The target is a phasin domain-containing protein from Arhodomonas aquaeolei, and the sequence shown may be just one domain of it. The site is a helical surface that mixes charged and polar side chains with a few leucines and glycines.

Target sequence: METGPETPSMPRPDWSAMLTPQRELMEAWLGFAEQLTRLHMDTMRRCMELALEETRCMMAVHDERSLQDYWQHQRGFLEELDTTIGQELQGVRSLGERLAREVTHTAPAGEGETRANDAA

The binder is a nanobody, which starts as: QVQLVESGGGLVQAGGSLRLSCAASESIDNLYRVGWFRQAPGPEREFVATINTEDGSTYYRNSVKGRFTISRDNAKNTVYLQMNNMKPEDTAVYYCAAREDYTIFSPRNADYWGQGTQVTVSS

Predicted structure:
Amino acid sequence: METGPETPSMPRPDWSAMLTPQRELMEAWLGFAEQLTRLHMDTMRRCMELALEETRCMMAVHDERSLQDYWQHQRGFLEELDTTIGQELQGVRSLGERLAREVTHTAPAGEGETRANDAA
Amino acid sequence: QVQLVESGGGLVQAGGSLRLSCAASESIDNLYRVGWFRQAPGPEREFVATINTEDGSTYYRNSVKGRFTISRDNAKNTVYLQMNNMKPEDTAVYYCAAREDYTIFSPRNADYWGQGTQVTVSS
Repeated sequence: METGPETPSMPRPDWSAMLTPQRELMEAWLGFAEQLTRLHMDTMRRCMELALEETRCMMAVHDERSLQDYWQHQRGFLEELDTTIGQELQGVRSLGERLAREVTHTAPAGEGETRANDAA
Repeated sequence: QVQLVESGGGLVQAGGSLRLSCAASESIDNLYRVGWFRQAPGPEREFVATINTEDGSTYYRNSVKGRFTISRDNAKNTVYLQMNNMKPEDTAVYYCAAREDYTIFSPRNADYWGQGTQVTVSS
């Protein structure tokens, strides 16, 4: 006496269930890549603007007065550069942390908080 | 569309304090950065502070570090800017702004703007 073949007991994969995690992972990577690219390009553009302004100020130095103007500009230039770099670093960190959470499903924080029907 | 409404501006003496509020009309879960810019008389609008709405991390312009604090209240969809030890150079129109993406927070790439609130620091 034998039980029948177990081949039919292999359930057909649920296409939705199998693809949903992969779709969410791909969406996370695509979102990260898009936002990171926008962040870097915007930062590069801002840095280039600052570099060009610095170059213009430096090329305008030809006497004592224009040297004083250049010196005063240096403080503003440094503050704008610091702001740009600081925001870039914060943005990269934040994007990385978001991607890590979406990829790893950091579950202890109640990621799957659903209303469950519990016996009292 | 998200609308941002600032409040709390006004006149303050040097060394005094003000607290600005920025209330969002919808959930700020769609806003990855919220922050403040200010514009003194003239064409330049400058960054003041930003907060990441997902993890609460903050970044400040150097001239306001230690004096200004940005925070948020998730339940009220509101972002605050506590301004302490104010100086006459802080006089400006303060704008709340929001960005959906993690890019440099600048006037060119902010997605939403408030109407602005005047802050005046007298000596």

All structures here are computed, and every verdict on binding comes from a prediction about the interface, not from a measurement. Numbering is sequential along each chain, with no antibody scheme, and mutations are always in the binder.

In the starting model, the binder's CDR3 loop lies against target residues R38, D42, Q87 and L95, while CDR2 runs along the target from D82 to R98. This design is the current lead until a variant improves on it.

We begin with S to N at position 57 and F to G at position 105, which together are predicted to weaken binding. In the lead, binder S57 hydrogen-bonds to target Q90, and the backbone of binder F105 bonds to target Q87. Glycine could keep a backbone bond but may loosen the loop. The variant cannot be placed reliably, so this remains an inference.

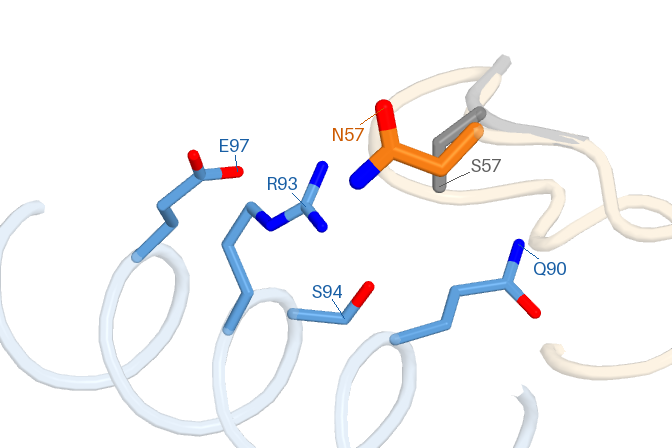
S to N at position 57, overlaid on the earlier pose, with the old side chain gray, the new one orange, and target Q90, R93, S94 and E97 blue. Dashes in these pictures mark polar contacts in a single prediction; only those that persist from model to model count as bonds in the text.

Combining Y to S at position 32, Y to D at position 59 and R to K at position 99 reduces predicted binding. Of the original residues, only Y59 is well engaged, packing against target T83 and G86 and hydrogen-bonding to D82. No dependable pose emerges, but aspartate would remove the ring and put one acid near another.

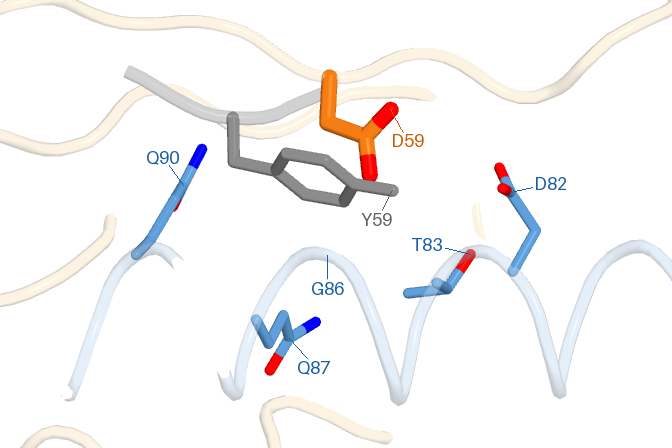
Y to D at position 59, with target D82, T83 and G86.

With Y to K at position 59 and I to N at position 104, predicted binding is reduced. Binder I104, in CDR3, normally rests against target D42, T43, Q87 and E88. Even polar side chains offer carbon surfaces to pack on, and both mutations may sacrifice such packing, though the variant's placement is uncertain.

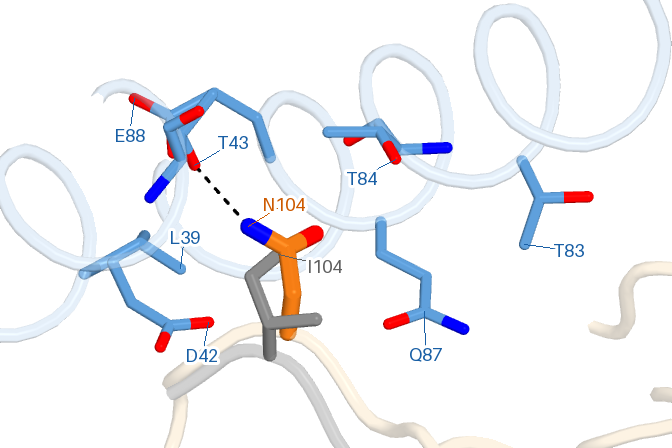
I to N at position 104, with target D42, T43, Q87 and E88.

A variant carrying D to R at position 55, I to N at position 104 and R to W at position 108 is predicted to weaken binding. Binder D55 sits near the like charge of target E97, and binder R108 only grazes target E49. Any benefit from reversing the charge at 55 may be outweighed by losing the isoleucine, but there is no trustworthy pose to check.

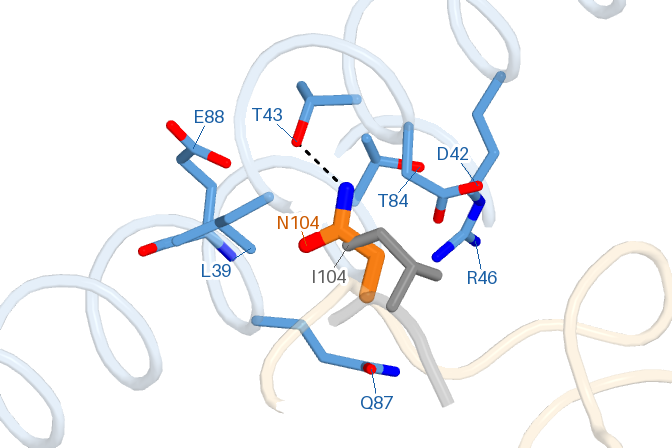
I to N at position 104, among target D42, T43, R46 and Q87.

Next come Y to T at position 59, I to E at position 104 and R to Y at position 108. Predicted binding is reduced, and the geometry is again unresolved. Glutamate at 104 would bring a negative charge toward target D42 and E88, while threonine at 59 would cover less of the helix. Either could contribute.

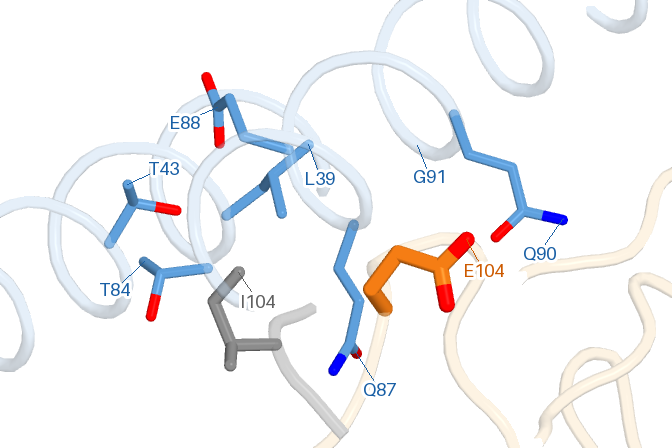
I to E at position 104, overlaid on the earlier pose, with target T43, Q87 and E88.

On its own, N to D at position 52 leaves predicted binding about the same, so the starting design stays. This CDR2 asparagine hydrogen-bonds to target S94. Aspartate could accept a similar bond, but the model is too unsure to show it.

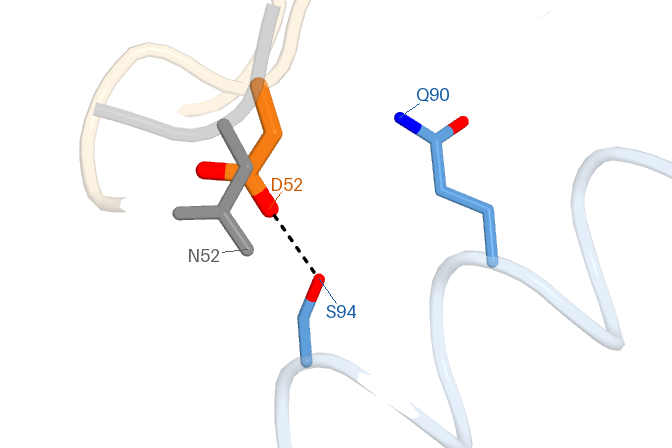
N to D at position 52, with target Q90 and S94.

Predicted binding is also essentially unchanged by E to Q at position 54, which is not kept. The glutamate forms a salt bridge with target R98, whereas glutamine finds no lasting partner. The bridge apparently contributes little.

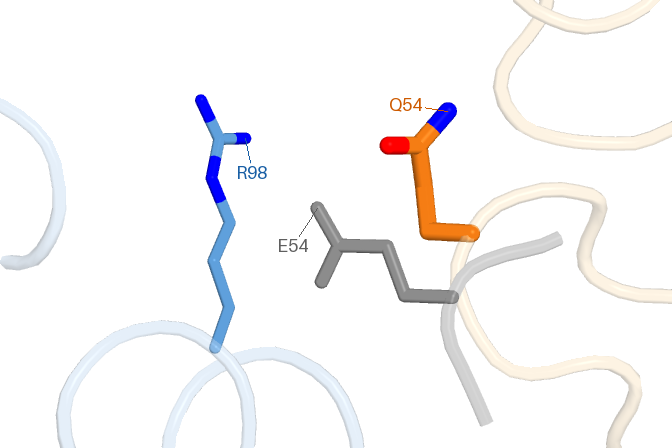
E to Q at position 54, with target R98.

In CDR3, D to Q at position 101 is predicted to strengthen binding greatly. A salt bridge to target R38 disappears, and the glutamine only brushes target D42, so its own contacts do not explain the gain. Elsewhere, binder T58, Y102 and T103 gain hydrogen bonds to target Q90, S94 and D42 respectively, while binder N52, I104 and N109 lose theirs. Removing a negative charge near target D42 may let the loop settle differently. This variant becomes the current lead.

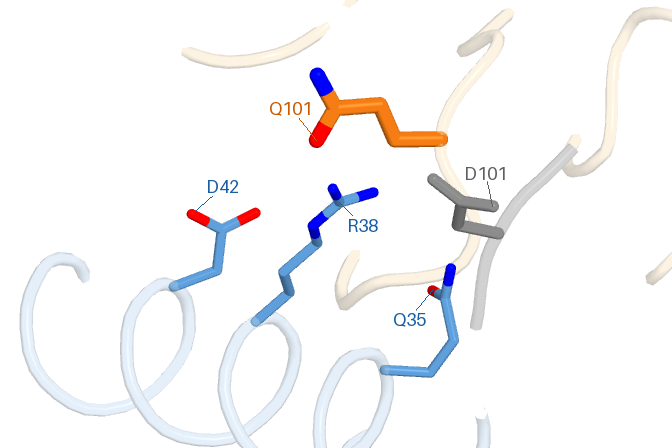
D to Q at position 101, with target Q35, R38 and D42.

Made on that lead, R to I at position 33 reduces predicted binding. The CDR1 arginine hydrogen-bonds to target Q90, which the shorter, nonpolar isoleucine cannot do. Binder T103 also loses its packing against target R38 and L39, suggesting that the arginine helps position CDR3.

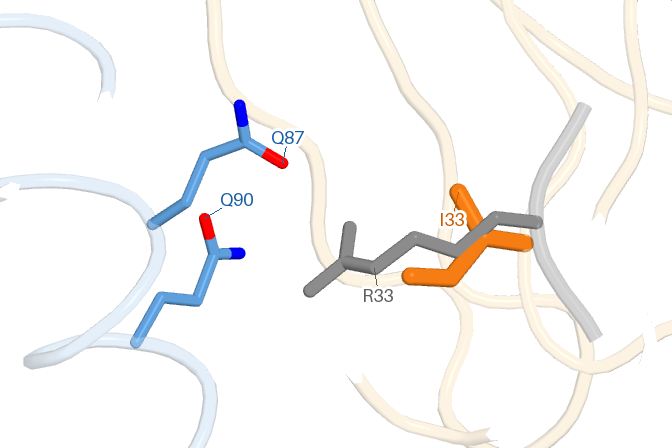
R to I at position 33, with target Q87 and Q90.

Together, R to T at position 33, S to D at position 106 and R to I at position 108 are predicted to weaken binding. The bond to target Q90 and the packing of binder T103 are lost again. Binder D106 pairs with target R45 but lies near the like charge of E49, and position 108 trades a salt bridge with target E49 for packing against R45. The repeated losses implicate position 33, without clearing the other mutations.

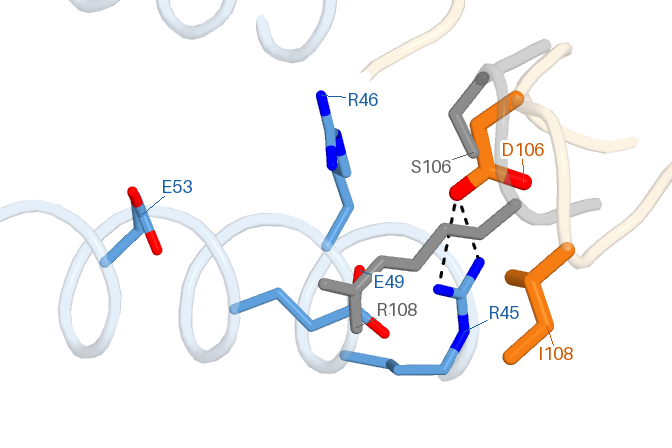
R to I at position 108 and S to D at position 106, with target R45, R46 and E49.

Pairing N to E at position 52 with S to Y at position 106 improves predicted binding. Where the asparagine hardly reaches target S94, the longer glutamate hydrogen-bonds to target Q90. Tyrosine lies against target R46 as serine does, probably offering the arginine a broader surface. Their contributions cannot be separated, and both mutations pass into the current lead.

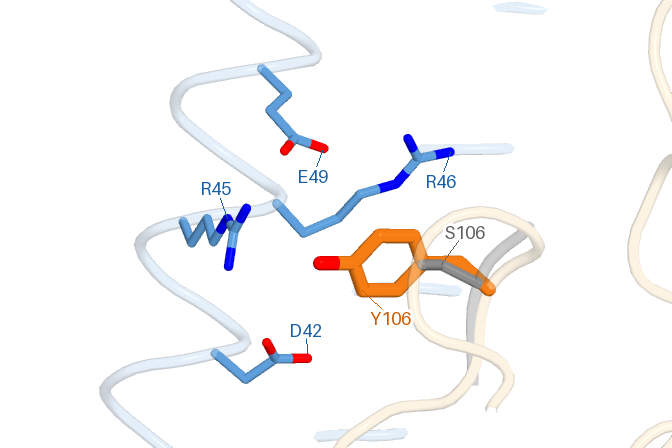
S to Y at position 106, with target D42, R45, R46 and E49.

After R to S at position 99 and Y to F at position 102, predicted binding is much the same, and the lead stands. Binder R99 has only a glancing contact with target D42 to lose. Phenylalanine gives up the hydrogen bond to the backbone of target G91 but still packs against G91 and L95, so the hydroxyl seems dispensable.

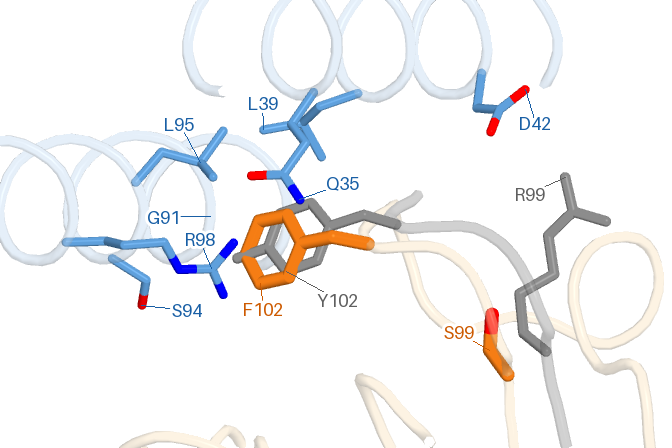
Y to F at position 102 and R to S at position 99, with target D42, G91 and L95.

The combination of Y to F at position 102, T to S at position 103 and I to L at position 104 sharply reduces predicted binding. In the lead, this stretch covers target residues including Q35, D42, T43, Q87 and L95. Each mutation is conservative, yet together they may reshape the loop's contact surface. Without a reliable pose, the cause stays open.

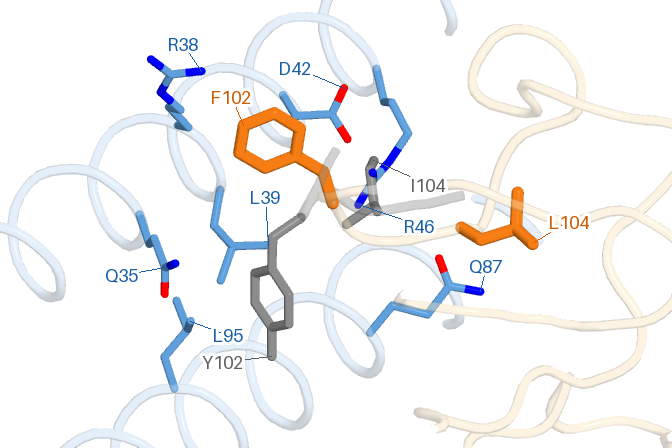
Y to F at position 102 and I to L at position 104, with target Q35, D42, Q87 and L95.

Changing Y to R at position 102 makes little difference to predicted binding and is not carried forward. Arginine keeps contact with target L95 and lies against target R98 despite their shared charge. Its long carbon chain may partly stand in for the ring.

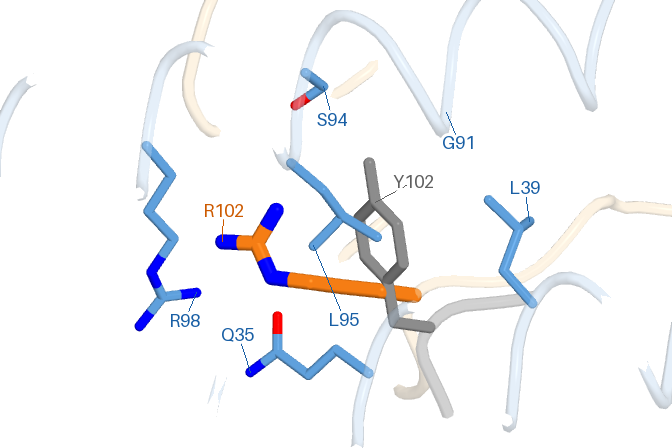
Y to R at position 102, with target G91, L95 and R98.

Taken alone, I to L at position 104 is predicted to weaken binding. Leucine retains contact with target T43, R46 and Q87 and gains packing and a backbone hydrogen bond with D42. However, it loses target E88, and binder F47 comes away from target Q87. Since these side chains are isomers, branching appears to matter here.

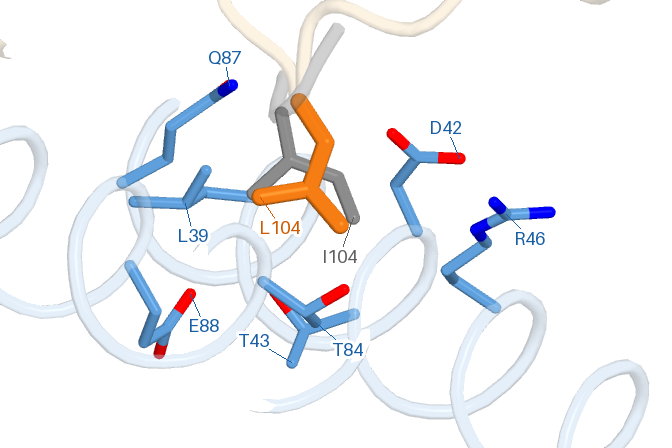
I to L at position 104, with target D42, T43, Q87 and E88.

With Y to H at position 102, predicted binding holds roughly steady, and the lead is retained. Histidine preserves the bond to the backbone of target G91 and packs against S94 and L95. Contact with target L95 is common to all the tolerated replacements here.

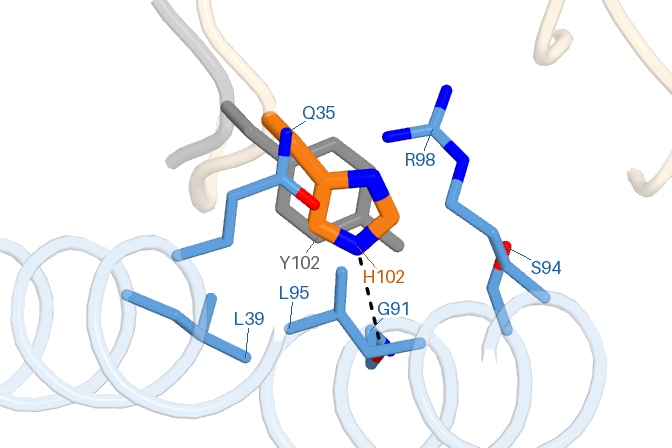
Y to H at position 102, with target G91, S94 and L95.

Another variant joins Y to F at position 59, Y to F at position 102 and T to S at position 103. Predicted binding is improved, making this the current lead. Binder F59 extends its packing to target Q90, binder F102 reaches target L39, and binder S103 adds a hydrogen bond to target D42 and contact with R38. No single mutation can take the credit. The same changes at 102 and 103 fare much worse alongside L104 and Y59, which suggests that their effect depends on context.

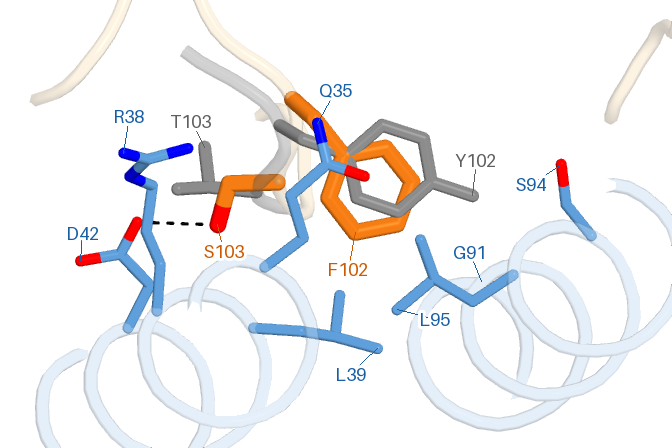
Y to F at position 102 and T to S at position 103, with target R38, L39, D42 and L95.

Introducing F to Y at position 59, R to Q at position 99 and A to I at position 110 leaves predicted binding effectively unchanged, and none is kept. Tyrosine still covers target G86, Q87 and Q90, and position 110 has no stable contact either way. Binder R99 loses its salt bridge to target D42, perhaps offset by a new one between binder E52 and target R98.

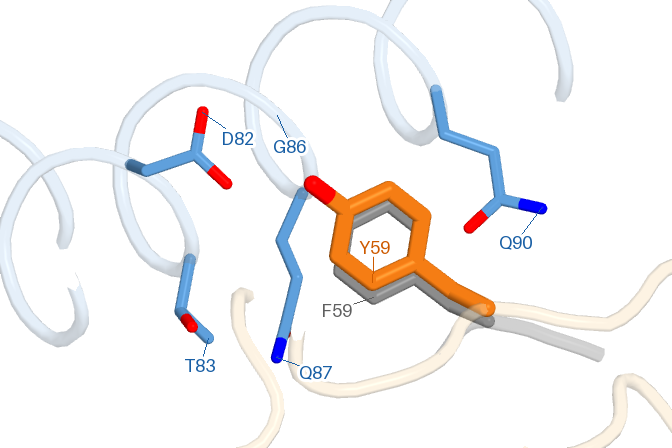
F to Y at position 59, with target T83, G86, Q87 and Q90.

The best design overall is therefore the lead carrying the new residues E52, F59, Q101, F102, S103 and Y106. Its predicted binding is greatly improved over the start, although the modelled interface is only moderately certain.

Final sequence: QVQLVESGGGLVQAGGSLRLSCAASESIDNLYRVGWFRQAPGPEREFVATIETEDGSTFYRNSVKGRFTISRDNAKNTVYLQMNNMKPEDTAVYYCAAREQFSIFYPRNADYWGQGTQVTVSS

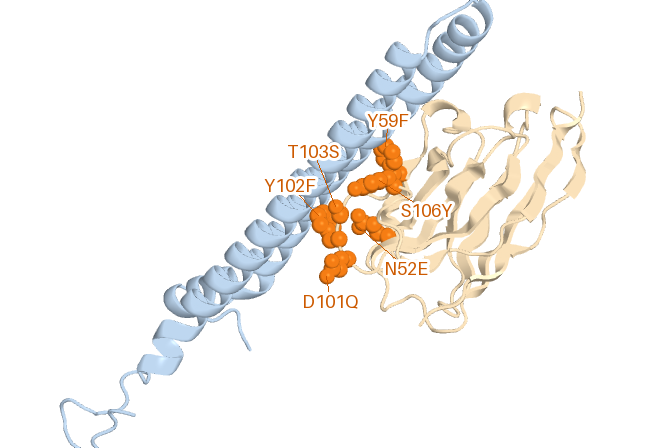
The whole final complex, with the target pale blue, the binder pale orange and the side chains that differ from the start as orange spheres.

For this target, the predictions favor a CDR3 that fits closely against the helices. Binder position 104 is best served by isoleucine, seated among target D42, T43, R46 and Q87, and position 101 by neutral glutamine in place of aspartate. Position 102 accepts several large side chains that reach target L95. Outside CDR3, the models favor an aromatic ring at 59 over target G86 and arginine at 33 within reach of target Q87 or Q90. Binder E52, S103 and Y106 are supported only as parts of combinations.

The predictions argue against replacing binder I104, even with leucine, and against shortening R33. Removing the ring at 59 or putting glycine at 105 also looks risky, though neither is tested alone. Salt bridges are a poor guide here, since several can be lost at no net predicted cost, and close packing with well-placed hydrogen bonds appears to matter more.